# Mutating a nanobody against the chaperone TorD

The target was the molecular chaperone TorD from Natranaerobius trueperi.

Target sequence: MISDIRILNYQLLSSLFYDVPNELQLKDYLLITKRLSEICDKDTRNELHFLNNRIESVLDKDLNQIAVEYSKLFLLPNGVVPYASCYLDGKKLLKQESWEQVKDFYMKLGWKIDEDENYLADHISVELAFMAKLVEECDKKVQNQFFNSFLITWLPSLFQDIKNKEISYFYYAVACFGDAFIKKEQNRIWDGGVKNG

Starting nanobody (both chains numbered sequentially): EVQLQESGGGLVQAGGSLRLSCAASGSIFSSDSLGWYRQAPGKQREVVAVIPTNRLSVYVDSVKGRFTISRDNAKNTVYLQMNSLKPEDTAVYYCNVAKGILGRNEEWGKGTLVTVSS

Co-folded model of the target and the binder:
């Protein structure tokens, strides 16, 4: 149950960043966020309620608004670039050392990068999807290594950049949820490192 | 790419039951999101039930308590048990599998028709 909840949170967050959601996806997300809000901790639950309300608002309004927001945030100049190498490497460019390191991590675990994938290996949606797979298939040591090396290092900064953009409405709520969930995951790792059996 | 084939539809009287099956052409992992959807004549396709993880299921309010979604990963199959059927459940039913990071598969099967007579 706890692993299934963690898998679902990583998958949800990954899919929200993968592409602008369409109406059917938003209806799926509405059901999923309602379920997660019933079973998640207090801080994550509050942000899931917020996200749920924003999903309802977008479904009641013209869906073109979310497509415009997505484009201005992630596709056009002056938005945010959801790639680790743009946050961690000195040049702030794609395909830098951080991208190479995460690719190497995937390969060491036997994960073949799909050459038809639309995004580089260090895109937030790809890293989060891989983390969901690690939660499913690997022990906590591997999970914690990936989290500490490739997620917590840059995702808080990305989420803050999204929240700071004037045009953020739907993705403001997504970033609030992402912050709460990633902080919960960081605390889980910290507690696990100092806990008695 | 996972290909999907729905089956188990048919004509049933109100109050009856049907069990839908969906065979997938590839392996289904517990991290895959599985769902059933339906499209009534003249309406948009709507979500019915989703298993976003291996042990969690969610339902639209209109089917809660009547429908049960389940999965058998060893058989690469998704099921929808439909009980206490109503005429408003009449629709073509589709399954969908999202692999990893996608919220949905872009390709849909042919679906299976469920007709509930009053």
């Amino acid at each position: 149950m706890i692993s299934d909840i963690r898998i679902l949170n990583y998958q949800l967050l990954s899919s929200l960043f993968y592409d602008v959601p369409n109406e059917l996806q938003l209806k799926d997300y509405l059901l999923i966020t309602k379920r997660l809000s019933e079973i998640c901790d207090k801080d994550t639950r509050n942000e899931l309620h917020f996200l749920n309300n924003r999903i309802e608002s977008v479904l009641d309004k013209d869906l073109n608004q979310i497509a415009v927001e997505y484009s201005k945030l992630f596709l056009l100049p002056n938005g945010v670039v959801p790639y680790a190498s743009c946050y961690l490497d000195g040049k702030k460019l794609l395909k830098q050392e951080s991208w190479e390191q995460v690719k190497d991590f995937y390969m060491k675990l036997g994960w073949k990068i799909d050459e038809d994938e639309n995004y580089l290996a260090d895109h937030i949606s790809v890293e989060l999807a891989f983390m969901a797979k690690l939660v499913e298939e690997c022990d906590k040591k591997v999970q914690n290594q990936f989290f500490n090396s490739f997620l917590i290092t840059w995702l808080p900064s990305l989420f803050q950049d999204i929240k700071n953009k004037e045009i953020s409405y739907f993705y403001y709520a997504v970033a609030c949820f992402g912050d709460a969930f990633i902080k919960k995951e960081q605390n889980r790792i910290w507690d696990g490192g100092v806990k008695n059996g | 790419e996972v290909q999907l084939q729905e089956s188990g539809g048919g004509l049933v009287q109100a109050g009856g039951s049907l069990r839908l099956s969906c065979a997938a052409s590839g392996s289904i992992f517990s991290s895959d999101s599985l769902g059933w959807y339906r499209q009534a004549p003249g309406k948009q396709r709507e979500v019915v039930a989703v298993i976003p993880t291996n042990r969690l299921s969610v339902y639209v309010d209109s089917v809660k308590g009547r429908f049960t979604i389940s999965r058998d990963n060893a058989k690469n199959t998704v099921y929808l048990q439909m009980n206490s059927l109503k005429p408003e459940d009449t629709a073509v039913y589709y399954c969908n599998v999202a692999k990893g990071i996608l919220g949905r598969n872009e390709e849909w099967g042919k679906g299976t028709l469920v007709t509930v007579s009053s």

Nothing here was measured in a laboratory: all structures and binding effects were computational predictions.

## 1. Leu102His and Arg104Tyr

Both mutations fell in the nanobody's CDR3, where Leu102 grazed target Ser15 and Arg104 lay lightly against target Asn22, Leu24 and Gln25.

Predicted affinity was far lower, and the starting design remained the incumbent. No reliable pose emerged. The loop may have been unable to accommodate the rings or spare the positive charge, but such faint original contacts explained little.

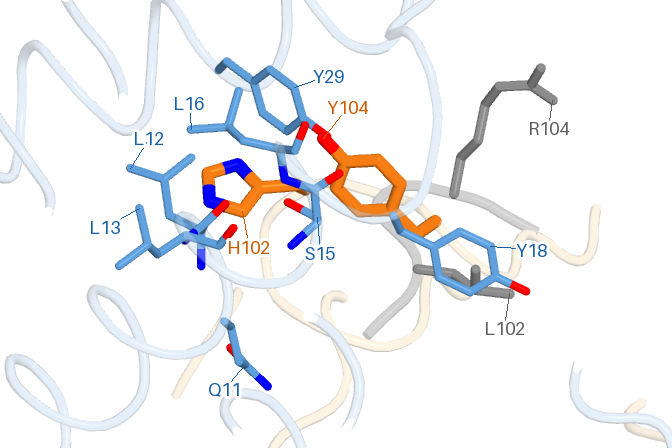
Leu102His and Arg104Tyr overlaid on the earlier pose near target Ser15 and Tyr18, with old side chains gray, new ones orange and target residues blue. Dashes in these pictures mark polar contacts in a single prediction; some don't hold up in repeat predictions, and the text doesn't count them.

## 2. Ser31Lys and Asp32Tyr

In CDR1, Ser31 made a backbone hydrogen bond to target Gln11, while Asp32 had no persistent contact.

The pair was predicted to be strongly deleterious and was dropped. The nanobody could not be placed with confidence. A backbone bond can survive a side-chain swap, so crowding or the shift in charge seemed a likelier cause.

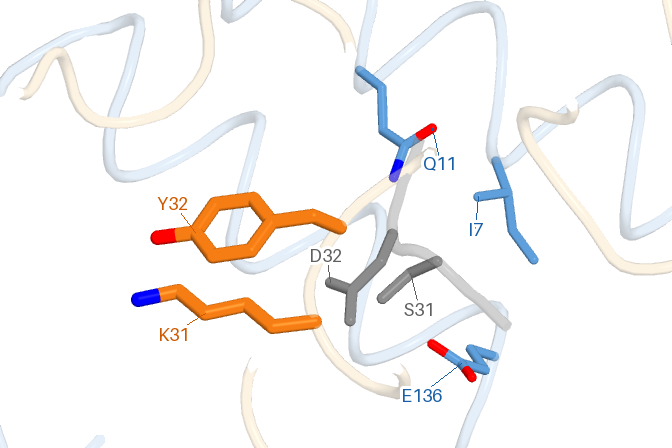
Ser31Lys and Asp32Tyr overlaid on the earlier pose near target Ile7, Gln11 and Glu136.

## 3. Leu102Trp and Arg104Asp

This mutant returned to CDR3, where Leu102 brushed target Ser15 and Arg104 skimmed target Asn22, Leu24 and Gln25.

Again predicted affinity fell steeply, leaving the incumbent in place. With no trustworthy pose, the reason was uncertain. Like mutant 1, it combined an aromatic ring at 102 with loss of the arginine, and either could have been responsible.

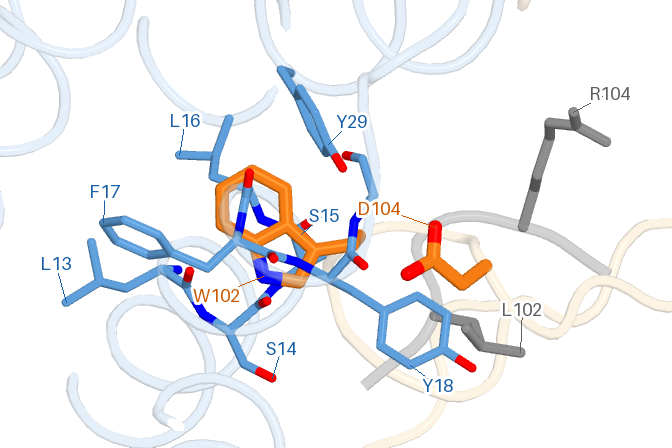
Leu102Trp and Arg104Asp overlaid on the earlier pose near target Ser15, Tyr18 and Asp19.

## 4. Phe29Trp and Ser30Ala

CDR1's Phe29 made no lasting contact with the target, whereas Ser30 hydrogen-bonded to target Glu136.

The mutations were predicted to be about neutral and were not kept. Trp29 stayed out of the interface, and Ala30, lacking a hydroxyl, only grazed Glu136. Meanwhile, nanobody Ile101 picked up packing against target Trp111. The hydrogen bond was either worth little or offset by that gain.

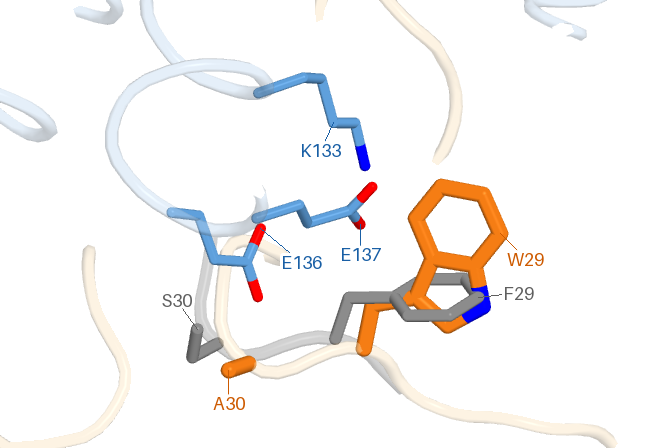
Ser30Ala and Phe29Trp beside target Lys133, Glu136 and Glu137.

## 5. Pro52Leu and Val58Ala

In CDR2, Pro52 rested on target Leu8, and Val58 on target Leu31 and Arg35.

Predicted affinity was higher, and this mutant became the incumbent. Leu52 kept Leu8 and also reached target Ile32 and Arg35, while Ala58 retained both of valine's partners. Nanobody Ser57 gained a backbone hydrogen bond to Arg35, although Thr53 lost its packing on target Ile7.

Leucine probably covered this nonpolar helical surface more fully, and the smaller alanine may have let the backbone approach Arg35. The two effects were not separated.

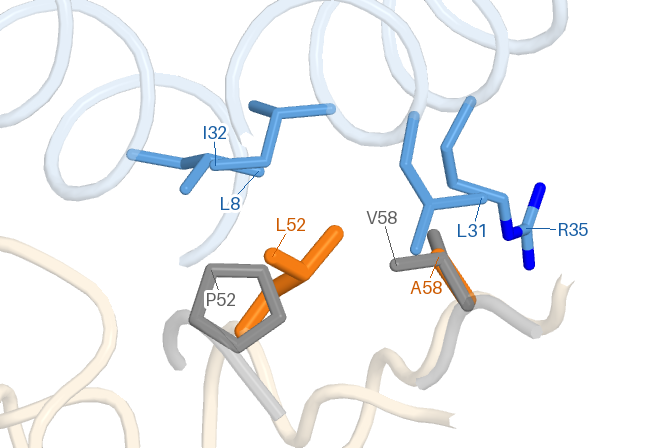
Pro52Leu and Val58Ala against target Leu8, Leu31, Ile32 and Arg35.

## 6. Leu52Met, Arg55Glu, Leu56Ala and Ala58Gly

Within CDR2, Leu52 packed against target Leu8, Ile32 and Arg35, and Arg55 formed a salt bridge with target Asp4. Leu56 leaned on target Ile39, and Ala58 on target Leu31 and Arg35.

Together the mutations were predicted to be deleterious, so none was retained. The pose shifted. Met52 preserved leucine's contacts, but Ala56 and Gly58 made only glancing ones. Glu55 formed a backbone hydrogen bond to Arg35 while Ser57 lost its own, and it brought a negative charge close to Asp4. Repulsion and thinner packing were both plausible costs.

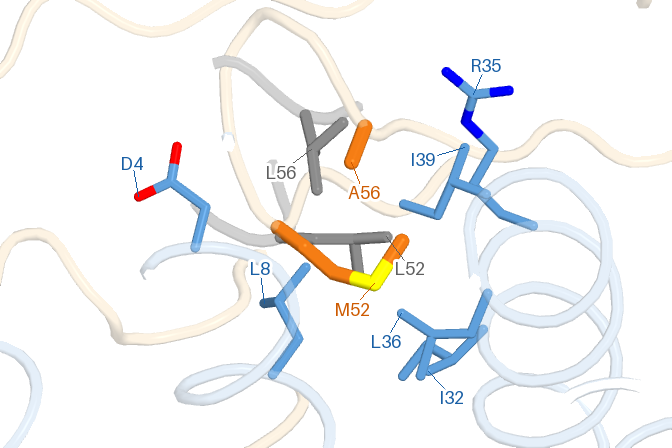
Leu52Met and Leu56Ala near target Leu8, Ile32, Arg35 and Ile39.

## 7. Ser31Ala, Ser57Thr and Ile101Leu

By now, CDR1's Ser31 only brushed target Gln11 and Glu136. CDR2's Ser57 had its backbone bond to target Arg35, and CDR3's Ile101 had no consistent partner.

This combination was predicted to be beneficial and took over as incumbent. Leu101 packed against target Gln11, Leu12 and Ile32, Thr57 kept the backbone bond, and Ala31 made no stable contact. Nanobody Asp32 also gained a salt bridge with target Lys133.

Leucine branches farther from the backbone than isoleucine, which may have helped it nestle between the helices, though it was never tested alone.

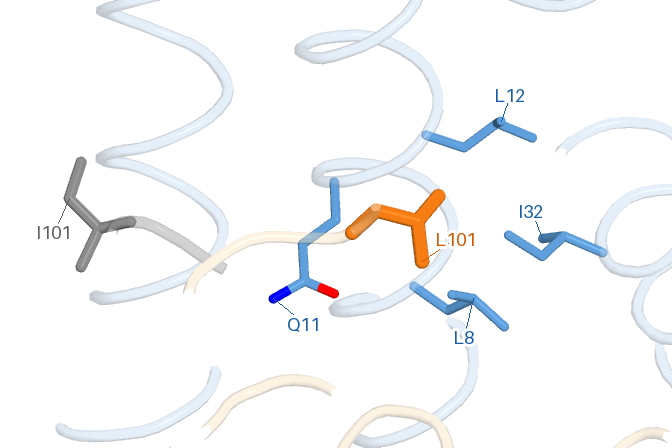
Ile101Leu near target Gln11, Leu12 and Ile32, with the old nanobody overlaid on the new pose.

## 8. Leu52Phe and Thr53His

In the incumbent's CDR2, Leu52 sat on target Leu8 and Ile32, and Thr53 on target Ile7.

Predicted affinity was essentially unchanged, and the incumbent stayed. Phe52 covered the same residues as leucine, while His53 packed against and hydrogen-bonded to target Glu136. Nanobody Asp61 gained a salt bridge with target Lys34 as Asp32 lost the one with Lys133. The hydrophobic patch apparently accepted a ring, and the other exchanges may have cancelled out.

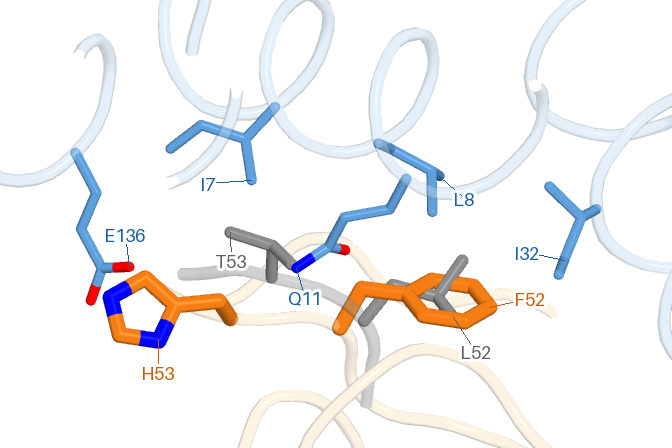
Leu52Phe and Thr53His near target Ile7, Leu8, Ile32 and Glu136.

## 9. Thr53Arg, Asn54Gly and Asn105Asp

CDR2's Thr53 packed on target Ile7, and Asn54 lay against target Asp4 and hydrogen-bonded to it. CDR3's Asn105 made slight contact with target Asp114.

The mutant had far lower predicted affinity and was discarded. No dependable pose was obtained. A long, charged arginine may have suited the Ile7 surface poorly, or Asp105 may have repelled Asp114, but neither explanation could be confirmed.

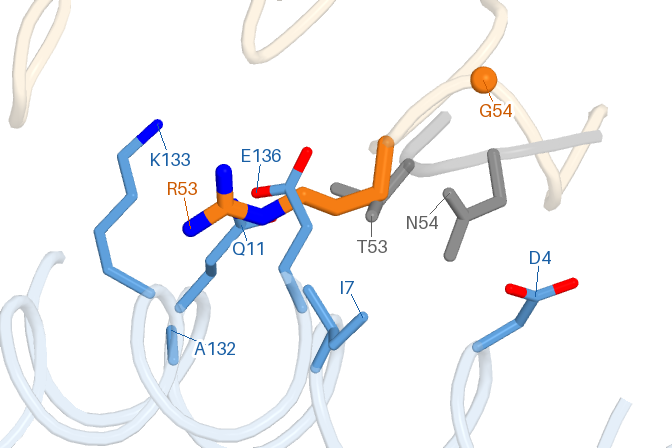
Thr53Arg and Asn54Gly overlaid on the earlier pose near target Asp4, Ile7 and Glu136.

## 10. Arg55Gly and Leu102Pro

Arg55 in CDR2 now made only marginal contact with target Asp4, while Leu102 in CDR3 packed against target Asp28.

Predicted affinity rose, and both mutations were carried forward. Gly55 merely grazed target Ile2, and Pro102 just reached Asp28. The nanobody's Asp61 formed a salt bridge with target Lys34, while Asp32 lost its bridge to Lys133.

These contacts did not account for the gain. Glycine may have eased the CDR2 turn, or proline may have stiffened CDR3 in a useful shape.

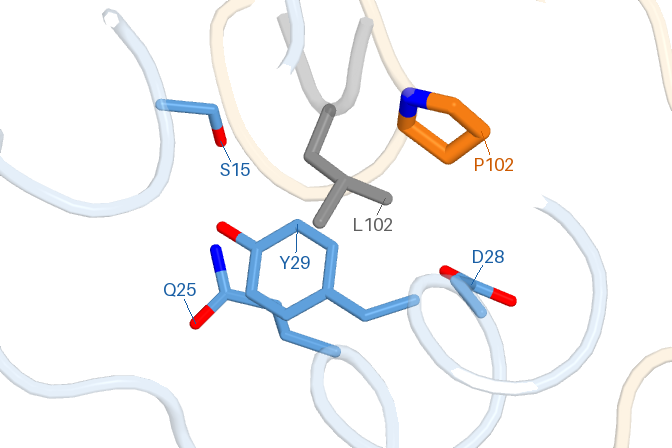
Leu102Pro near target Ser15, Gln25, Asp28 and Tyr29.

## 11. Ala31Leu, Thr53Val and Asn54Gly

CDR1's Ala31 had no regular target contact. In CDR2, Thr53 packed on target Ile7 and Gln11 and hydrogen-bonded to the latter, while Asn54 rested on target Ile2.

The trio was predicted to be highly deleterious, and the incumbent held. The nanobody adopted a different pose, with its Leu31 on target Gln11 and Ile32, Val53 on target Tyr18, and Gly54 loosely near Tyr18 and its surroundings. CDR2 had left its former patch, which probably mattered more than any single lost bond.

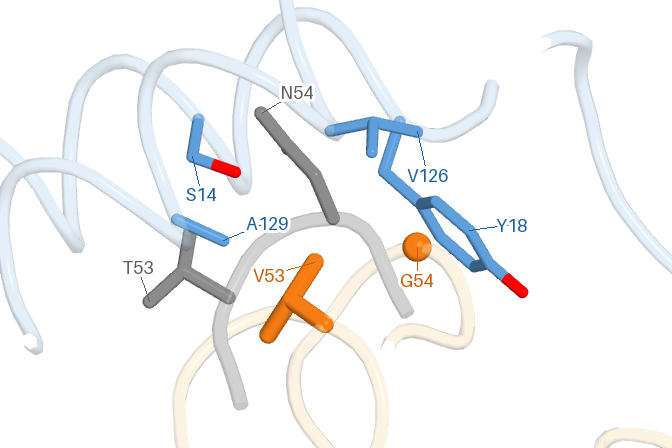
Thr53Val and Asn54Gly near target Ser14, Tyr18 and Val126, with the old nanobody overlaid on the new pose.

## 12. Phe29Ser, Ala31Leu, Thr53Val and Asn54Gly

This mutant combined the previous mutations with Phe29Ser in CDR1. Neither Phe29 nor Ala31 engaged the target steadily, Thr53 contacted target Ile7 and Gln11, and Asn54 lay on target Ile2.

Predicted affinity was higher than the incumbent's, which this mutant replaced. Val53 packed against target Asp4, Ile7 and Leu8, a largely nonpolar surface that plausibly suited a methyl in place of threonine's hydroxyl. Gly54 brushed Asp4, and nanobody Ser29 and Leu31 made no lasting contacts.

Only Phe29Ser distinguished this mutant from the previous one, so it made the difference in this background. Its effect was presumably indirect, perhaps through the shape of CDR1.

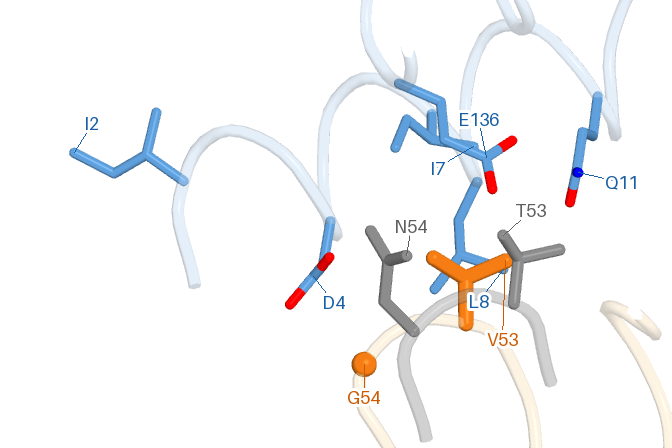
Thr53Val and Asn54Gly beside target Asp4, Ile7, Leu8 and Gln11.

## 13. Asp32Asn, Leu56Gln and Leu101Trp

CDR1's Asp32 hydrogen-bonded to target Gln11, despite sitting near the like charge of target Glu136. CDR2's Leu56 packed on target Arg35 and Ile39, and CDR3's Leu101 on target Gln11, Leu12 and Ile32.

A large drop in predicted affinity ruled the mutant out. Trp101 added target Ser15 and Tyr29 to leucine's contacts, and Gln56 packed on target Leu8 and Ile39 and hydrogen-bonded to Arg35. However, Asn32 lost the Gln11 bond, Val53 came off target Asp4, and nanobody Arg104 lost a salt bridge with target Glu117. The bulky tryptophan may have disturbed the wider fit, although the other mutations could have shared the blame.

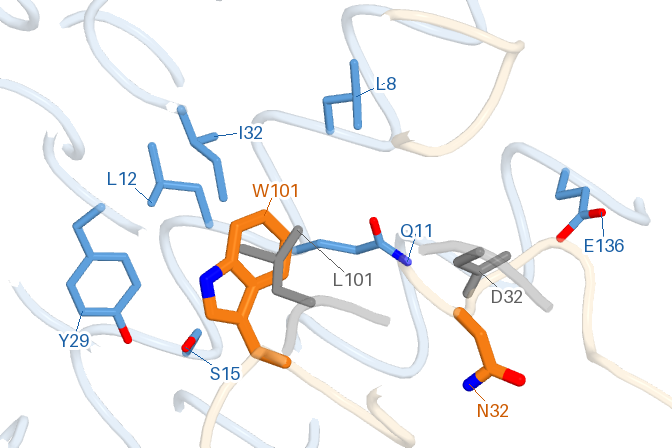
Leu101Trp and Asp32Asn near target Gln11, Leu12, Ile32 and Glu136.

## 14. Tyr59Lys and Gly103Ser

Tyr59 in CDR2 skimmed target Leu31, and Gly103 in CDR3 skimmed target Gln25.

These mutations were predicted to be severely deleterious and were not adopted. No convincing pose resulted, and the slight original contacts offered no explanation. Tyrosine may have supported the nanobody's own structure, or CDR3 may have needed glycine's backbone freedom.

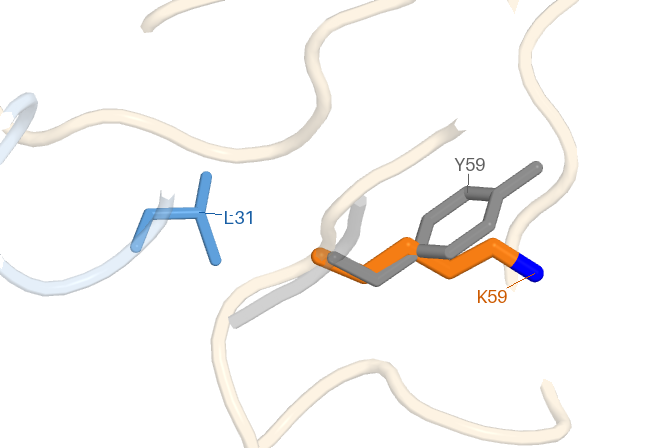
Tyr59Lys overlaid on the earlier pose beside target Leu31.

## 15. Gly103Arg and Arg104Gly

This swap moved CDR3's arginine back one position. Gly103 had only grazed target Gln25, whereas Arg104 packed on target Tyr18 and formed a salt bridge with target Glu117.

Predicted affinity was lower, so the incumbent remained. Arg103 packed against Gln25 and paired with target Asp28, and nanobody Val50 gained contact with target Leu31, but Gly104 held on to nothing. The new salt bridge apparently did not make up for the lost contacts or the displaced glycine.

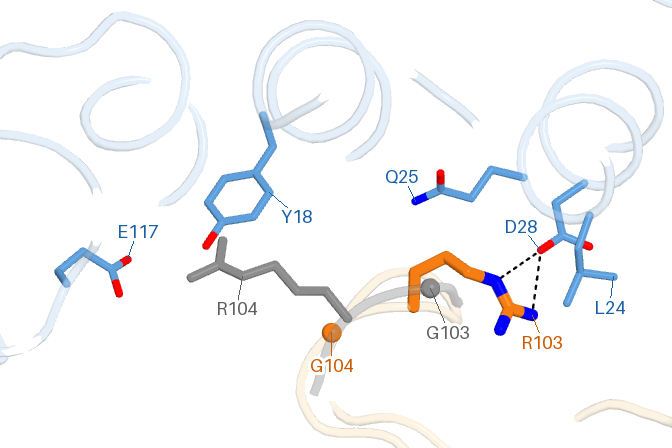
Gly103Arg and Arg104Gly near target Tyr18, Gln25, Asp28 and Glu117.

## 16. Val53Leu and Arg104Leu

CDR2's Val53 packed against target Asp4, Ile7 and Leu8, while CDR3's Arg104 engaged target Tyr18 and Glu117.

The pair was predicted to be deleterious and was set aside. Leu53 kept valine's partners and Leu104 still packed on Tyr18, but the salt bridge was gone. That pointed to arginine's charge as the likely loss, though a poorer fit at 53 could not be excluded.

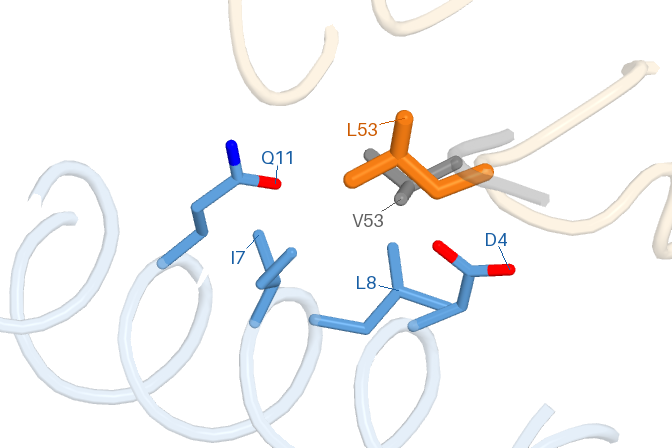
Val53Leu against target Asp4, Ile7, Leu8 and Gln11.

## 17. Leu56Ala and Gly100Phe

Leu56 in CDR2 lay on target Arg35 and Ile39, and Gly100 in CDR3 scarcely reached target Gln11.

The predicted effect was roughly neutral, and the incumbent was kept. Phe100 packed against target Gln11, Tyr29 and Ile32 and made backbone hydrogen bonds to target Ser15 and Asp28. Nanobody Lys99 gained contacts with target Leu24 and Asp28, and Pro102 with Ser15.

In exchange, Leu101 left target Leu12 and Ile32, Arg104 came off target Tyr18, and Ala56 only brushed Arg35. Phenylalanine seemed to take over much of Leu101's surface, trading one set of contacts for another.

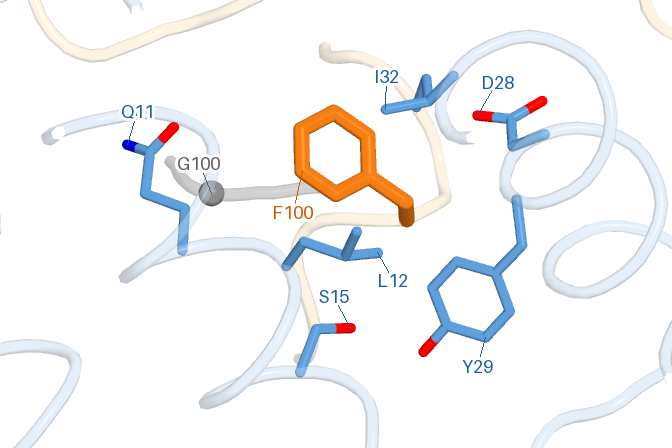
Gly100Phe near target Gln11, Ser15, Asp28, Tyr29 and Ile32, with the old nanobody overlaid on the new pose.

## What the predictions favored against TorD

The best design was mutant 12, which accumulated the mutations of mutants 5, 7, 10 and 12. Its predicted affinity was far higher than the starting design's, and its interface was modelled with confidence.

Final nanobody: EVQLQESGGGLVQAGGSLRLSCAASGSISSLDSLGWYRQAPGKQREVVAVILVGGLTAYVDSVKGRFTISRDNAKNTVYLQMNSLKPEDTAVYYCNVAKGLPGRNEEWGKGTLVTVSS

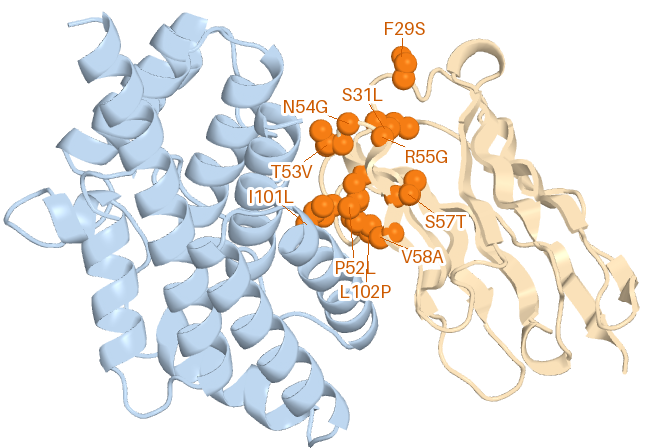
The whole final complex, with the target pale blue, the nanobody pale orange and side chains that differ from the start as orange spheres.

The predictions favored modestly sized hydrophobic side chains against the target's helices. Nanobody Leu52, Val53 and Leu101 covered target Ile7, Leu8, Leu12 and Ile32, while Leu56 and the small Ala58 lay along target Leu31, Arg35 and Ile39. The unmutated framework residues Tyr37, Val47 and Trp108 covered target Leu24, Asp28 and Leu31.

Polar contacts completed the modelled interface. Nanobody Asp32 hydrogen-bonded to target Gln11, Tyr37 to Asp28 and the Thr57 backbone to Arg35, while Asp61 paired with target Lys34. Arginine was preferred at 104, where it could both lie on target Tyr18 and pair with Glu117; every mutant lacking it had lower predicted affinity. Glycines at 54 and 55, proline at 102 and serine at 29 were also in the favored design, possibly for loop shape.

The predictions argued against combinations that put an acid near target Asp4, placed aromatic rings at 102 or tryptophan at 101, or replaced Asp32 or Gly103. Since these mutations always came with others, each warning remained tentative. Extra contacts were most promising when the existing fit survived them.